Client: Which surface of the target does this nanobody cover?

Consultant: A largely helical face, with adjoining loops, of a winged helix-turn-helix domain-containing protein from Enterobacteriaceae. Every structure and binding effect we discuss is computed, not measured.

Client: Here is the target: MAFPSYKEIEIPLLLEIYNRGGEVSSSSCYKPLGKIFGLTHTEMTILLPDDTNRPQWNNMVQWARKKLVDYKYLHNAKESGLGIWKLTPDGIKKAESLSTRLNIDYPDDVPETFESPRII

And the starting nanobody: QVQLVESGGGVVQPGRSLRLSCAASGSIGLIVSMGWYRQAPGKQRELVASIIVFIDEINYADSVKGRFTISRDNSKNTMYLQMNSLKPEDTAVYYCYANILRLTRSGRFRAHDYWGQGTQVTVSS

Modelled complex:
């Protein structure tokens, strides 16, 4: 499956940061978000076609983060520090509102073994 | 267990209108995005219109801008596609789509894509 759009990553990113107490290092987000969308390790290591040696997945997550900053749900780098992603008060309120719709208890990963093809 | 059901497809003459509906049912978590894709014979499935629910951002393919309008009715968990000024090149199977975020018992998030069965739209004289 192709990557989700960065616009589809915005809510999961907001909620992931919220679930971790509202402040995280940027590098700690890439793998957990990939698992949210069922991405394999191989998919998360596909590089951009430029010479920067950067994973395409990381770049998409960074675009989602940029949009959350634009919406004022995350602090910009000047406010929270380089490599630190931190919720604003508005971001916390938004995450709390969204979390109330996620209090449904679902089984872990049982159906995903049939839908998550391995690359090997 | 989410189900998406399309309706409203059919055969119409060029220049006419159709309204597609997509009803969502079942254990619906948090809808991240929803929209319409279409697939003509021998072609790849392509985005027609989408809503990013978080910010109510609506996007259209260039080929349908000004003619198609996507909307939703949250009270009925229903999404619509109003298709005006239909052209033969709009002929395709139209699929409704949603990306839905769910919370597992261990507190992990999972996002899943859900698709409807498709509804045929045919625009011909």
């Amino acid at each position: 499956m192709a990557f989700p759009s960065y616009k589809e990553i915005e809510i999961p990113l907001l909620l992931e940061i919220y679930n971790r107490g509202g402040e995280v290092s940027s590098s700690s987000c890439y793998k957990p978000l990939g698992k949210i969308f069922g991405l394999t390790h191989t998919e998360m290591t596909i590089l951009l076609p430029d010479d920067t040696n950067r994973p395409q997945w990381n770049n998409m997550v960074q675009w989602a983060r940029k949009k959350l900053v634009d919406y004022k749900y995350l602090h910009n780098a000047k406010e929270s520090g380089l490599g630190i992603w931190k919720l604003t008060p508005d971001g916390i309120k938004k995450a709390e509102s969204l979390s109330t719709r996620l209090n449904i208890d679902y089984p872990d990963d049982v159906p995903e073994t049939f839908e998550s093809p391995r690359i090997i | 267990q989410v189900q998406l059901v399309e309706s409203g497809g059919g055969v119409v003459q060029p220049g006419r209108s159709l309204r597609l509906s997509c009803a969502a049912s079942g254990s619906i978590g948090l809808i991240v995005s929803m929209g319409w894709y279409r697939q003509a014979p021998g072609k790849q499935r392509e985005l027609v219109a989408s809503i990013i629910v978080f910010i109510d951002e609506i996007n259209y393919a260039d080929s349908v801008k000004g003619r198609f309008t996507i909307s939703r009715d949250n009270s009925k968990n229903t999404m619509y596609l109003q298709m005006n000024s239909l052209k033969p090149e709009d002929t395709a199977v139209y699929y409704c789509y949603a990306n839905i975020l769910r919370l597992t018992r261990s507190g992990r998030f999972r996002a899943h894509d859900y698709w409807g069965q498709g509804t045929q739209v045919t625009v011909s004289s």

Consultant: Numbering runs sequentially along each chain, without an antibody scheme. Each step makes a mutation in the incumbent, the best binder so far.

Client: Does R105S favour binding or disfavour it?

Consultant: It strongly disfavours predicted binding, so the starting design stays. In CDR3, the arginine lies against target D105 and Y106, forms a salt bridge with D105, and hydrogen-bonds through its backbone to Y106 and D108. Serine cannot supply that charge pairing, which may explain the drop, but the variant cannot be placed reliably on the target.

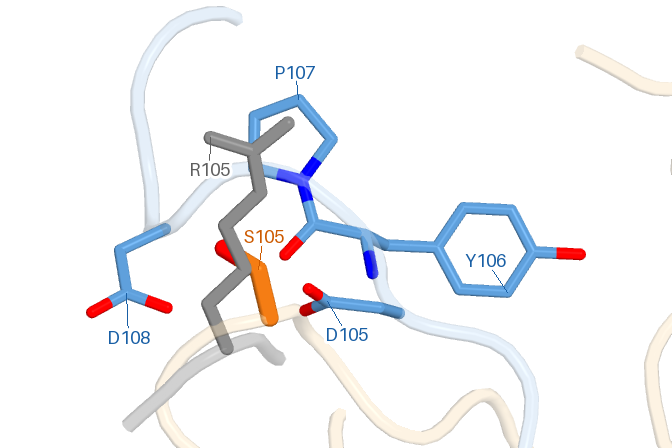
R105S laid onto the earlier design's pose, with the old side chain gray, the new one orange, and target D105, Y106 and D108 blue. Only one of the repeated predictions is pictured each time, with dashes for its possible hydrogen bonds; the text goes by what most predictions agree on, which may be fewer bonds.

Client: Is N99R harmful or helpful to the complex?

Consultant: Very helpful in the prediction, and it becomes the incumbent. The CDR3 asparagine only grazes target E8 and F37. Arginine forms a salt bridge with E8, rests against M1 and F37, and hydrogen-bonds to the backbone of A2. Its length and positive charge probably suit an acidic site that asparagine hardly reaches.

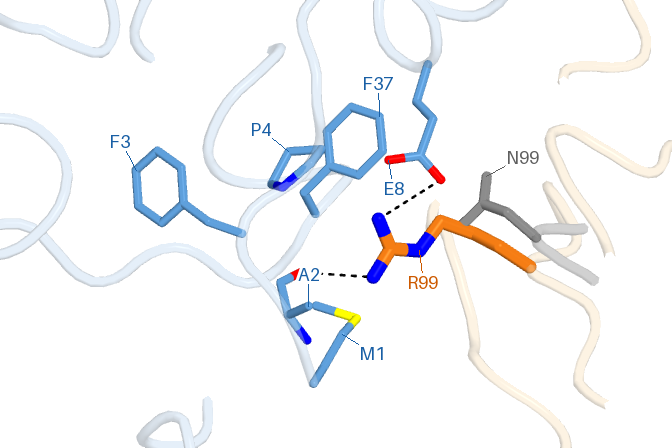
N99R with target M1, A2, E8 and F37.

Client: If we introduce S27N, should we expect the binder to improve?

Consultant: No, expect no meaningful change, so S27 stays. This CDR1 serine just brushes target D105, while asparagine touches and hydrogen-bonds to target N103. That bond may merely replace one with water.

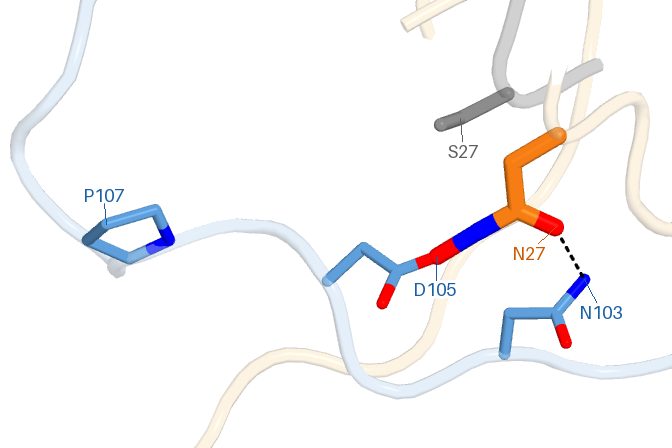
S27N with target N103, D105 and P107.

Client: Could you check whether A111P gives the target a stronger partner than the incumbent?

Consultant: No, a far weaker one is predicted, and we keep A111. This CDR3 alanine nestles against target I36 and F37, with a backbone-to-backbone hydrogen bond to I36. Proline lacks an amide hydrogen and restricts the backbone, so it could disrupt that pairing. The variant's placement is too uncertain to confirm this.

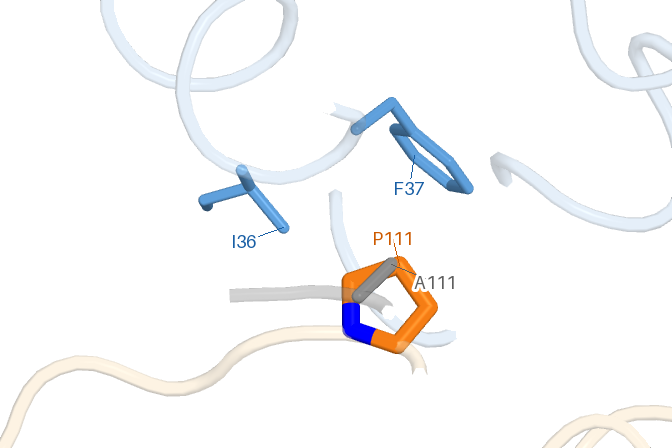
A111P with target I36 and F37.

Client: Does L103K favour binding or disfavour it?

Consultant: Neither, the prediction suggests, and the incumbent stands. The CDR3 leucine makes only glancing contact with target L102, N103 and Y106. Lysine gains a hydrogen bond to N103, but between backbones, leaving its charge without an evident partner.

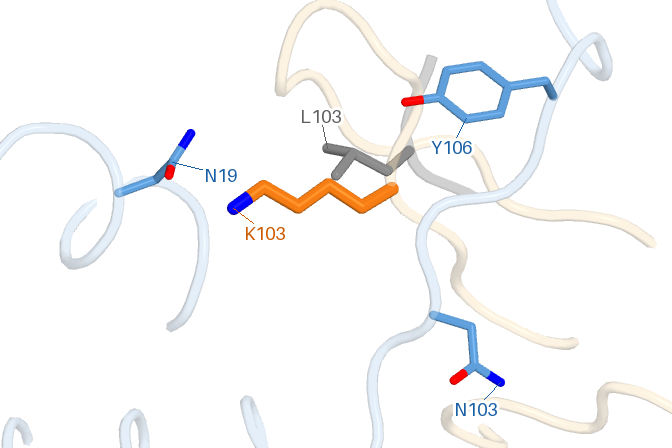
L103K with target N19, N103 and Y106.

Client: Is F109M harmful or helpful to the complex?

Consultant: Helpful, as modelled, so it joins N99R in the incumbent. The CDR3 phenylalanine sits against target L15, N19, I36 and L102; methionine sits against L15, E16 and I36. A flexible hydrophobic chain may fit these helices better than a rigid ring. Elsewhere, binder L30 gains contact with target I11, and binder R102 hydrogen-bonds to the backbone of target I104, which may contribute.

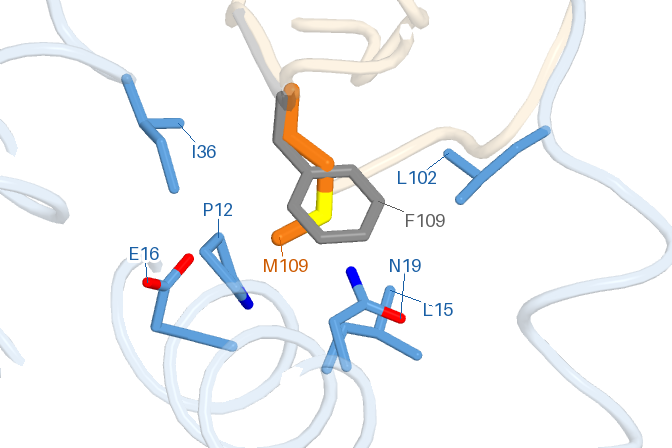
F109M with target L15, E16, N19, I36 and L102.

Client: Should we expect an improvement from S27H?

Consultant: No, expect much the same binding, and serine remains. In this incumbent it hydrogen-bonds to target N103, whereas histidine only skims target D105. Binder M109 also picks up target L102. Losing the hydrogen bond at no clear cost suggests that this CDR1 position contributes little.

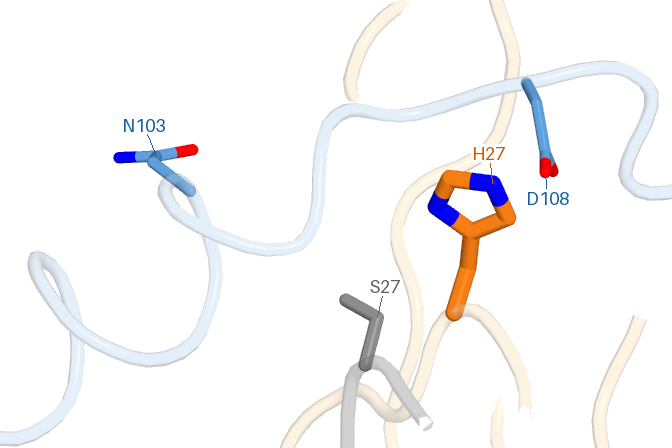
S27H with target N103 and D108.

Client: Could you check whether L30Y makes a stronger partner?

Consultant: No, a weaker one by prediction, so L30 stays. This CDR1 leucine contacts target I11, L98, R101 and L102, and tyrosine loses L102. Binder F54 also loses target L14 and L68, and binder R102 loses its bond to target I104, although binder I52 and I55 gain contacts. The bulkier ring may unsettle the neighbouring hydrophobic packing.

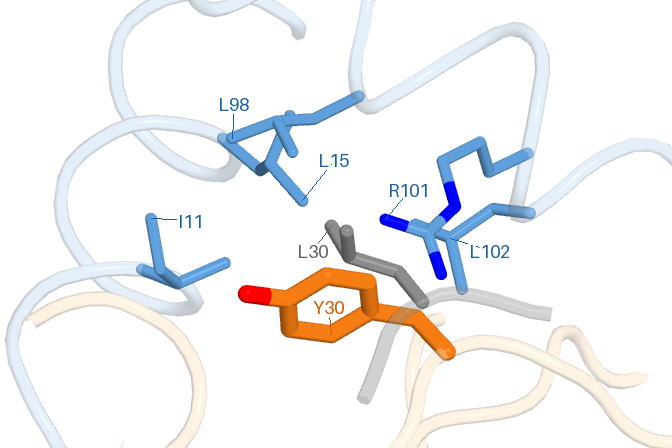
L30Y with target I11, L98, R101 and L102.

Client: Does F54L favour binding or disfavour it?

Consultant: It favours predicted binding and is carried forward with N99R and F109M. The CDR2 phenylalanine lies among target E10, I11, L14, L68, Y71, Y73, K94 and L98. Leucine gives up L14, L68 and L98 but keeps the rest. Meanwhile binder V53 reaches target I11 and binder M109 reaches target L102, though binder R102's bond to I104 goes. Perhaps the smaller side chain lets its neighbours settle closer.

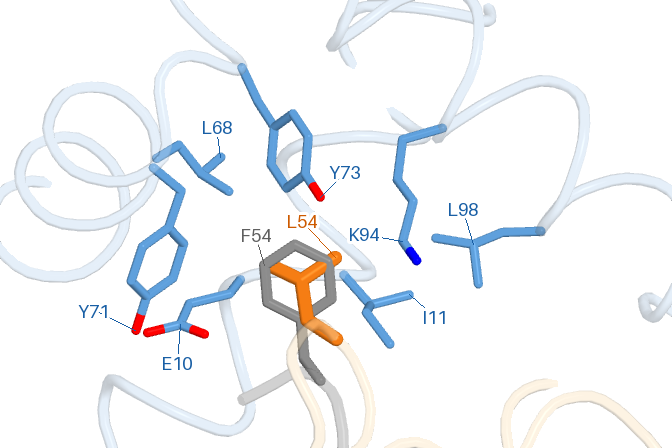
F54L with target E10, I11, Y71, Y73 and K94.

Client: Is S33T harmful or helpful to the complex?

Consultant: Harmful, as computed, so we keep S33. Either CDR1 residue touches and hydrogen-bonds to target E8, so the direct contacts don't explain the decline. Binder V53 loses target I11, while binder L103 gains target N103. Threonine's extra methyl group might be awkward here.

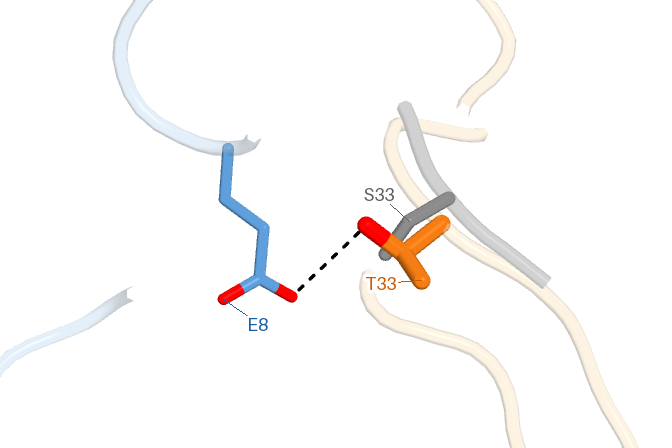
S33T with target E8.

Client: If we introduce R102Y, should the binder improve?

Consultant: No, expect no real difference, and the incumbent holds. The CDR3 arginine hardly meets target L102 and D105, so there is probably little to lose. Tyrosine leans on target N103, while binder V53 slips off target I11.

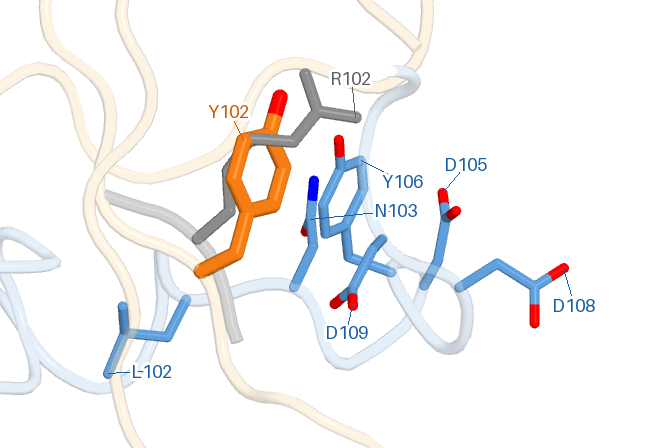
R102Y with target L102, N103 and D105.

Client: Could you check whether V32D gives the target a stronger partner?

Consultant: No, an equivalent one is predicted, so V32 stays. Both CDR1 side chains rest against target E8. Binder L101 gains target I11, while binder V53 loses it and binder M109 loses target E16. Aspartate beside glutamate might be expected to repel, and the contacts don't show why it is tolerated.

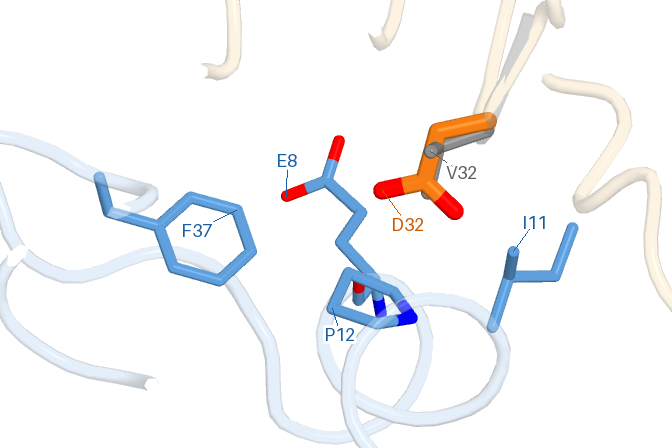
V32D with target E8, I11, P12 and F37.

Client: Does L54V favour binding or disfavour it?

Consultant: It disfavours modelled binding, and L54 is retained. Leucine spans target E10, I11, Y71, Y73 and K94, but valine reaches only I11, which binder V53 again loses. Valine seems too short for the tyrosines. Since leucine also beats phenylalanine, this CDR2 site appears to prefer an intermediate size.

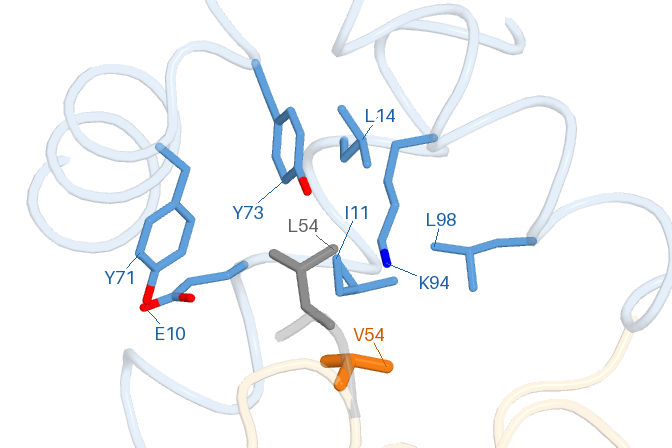
L54V with target E10, I11, Y71, Y73 and K94.

Client: Is L103R harmful or helpful to the complex?

Consultant: Neither; it is predicted to be roughly neutral, and leucine stays. Both CDR3 residues lie against target L102, and arginine finds no salt bridge. Binder V53 loses target I11 here too, so that loss alone is unlikely to explain the earlier declines.

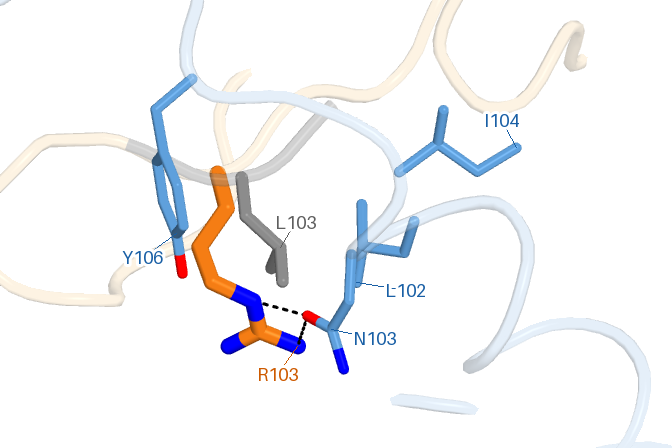
L103R with target L102, N103, I104 and Y106.

Client: If we introduce M109Y, should we expect an improvement?

Consultant: No, expect a decline, so M109 remains. The CDR3 methionine contacts target L15, E16, I36 and L102. Tyrosine trades E16 for N19, much like the original phenylalanine, and adds a hydrogen bond to N19. Both rings fare worse than methionine, suggesting that a flexible fit matters more than that bond.

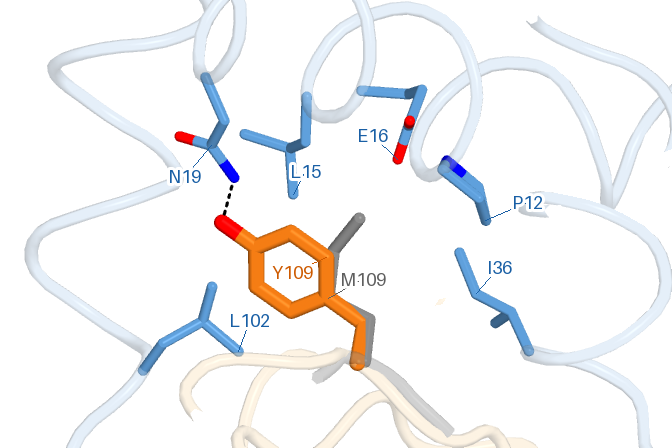
M109Y with target L15, E16, N19, I36 and L102.

Client: Which design is best overall?

Consultant: The one carrying F54L, N99R and F109M, predicted to be far better than the start, with a confidently modelled interface.

Its sequence is: QVQLVESGGGVVQPGRSLRLSCAASGSIGLIVSMGWYRQAPGKQRELVASIIVLIDEINYADSVKGRFTISRDNSKNTMYLQMNSLKPEDTAVYYCYARILRLTRSGRMRAHDYWGQGTQVTVSS

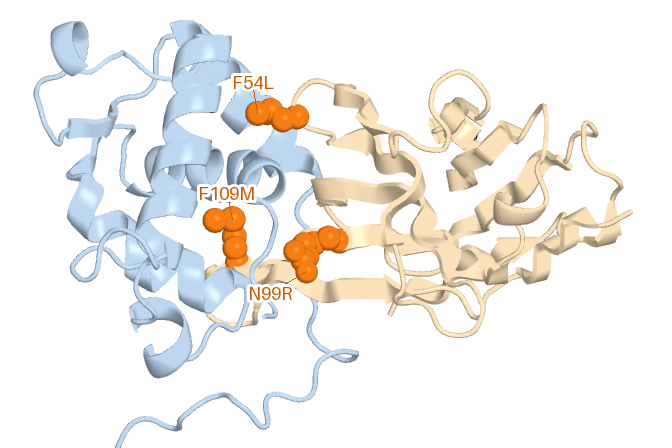
The final complex, with the target pale blue, the binder pale orange, and the side chains from F54L, N99R and F109M as orange spheres.

Client: What does this target want from a binder?

Consultant: The predictions favour well-sized hydrophobic side chains beside specific polar partners. Around target E8, they prefer a long, positive arginine at binder position 99 and a small hydrogen-bonding serine at 33. They favour leucine at 54 against target I11, Y71 and Y73, leucine at 30 against I11 and L98, and flexible methionine at 109 against L15 and I36. Alanine at 111 preserves the backbone pairing with target I36. Binder R105 matters in the starting design and is prudent to keep, although it is not among the final modelled contacts.

The mutations tried at binder positions 27, 32, 102 and 103 make little difference. The predictions argue against proline at 111, serine at 105, aromatic rings at 30, 54 or 109, threonine at 33, and shortening 54 to valine.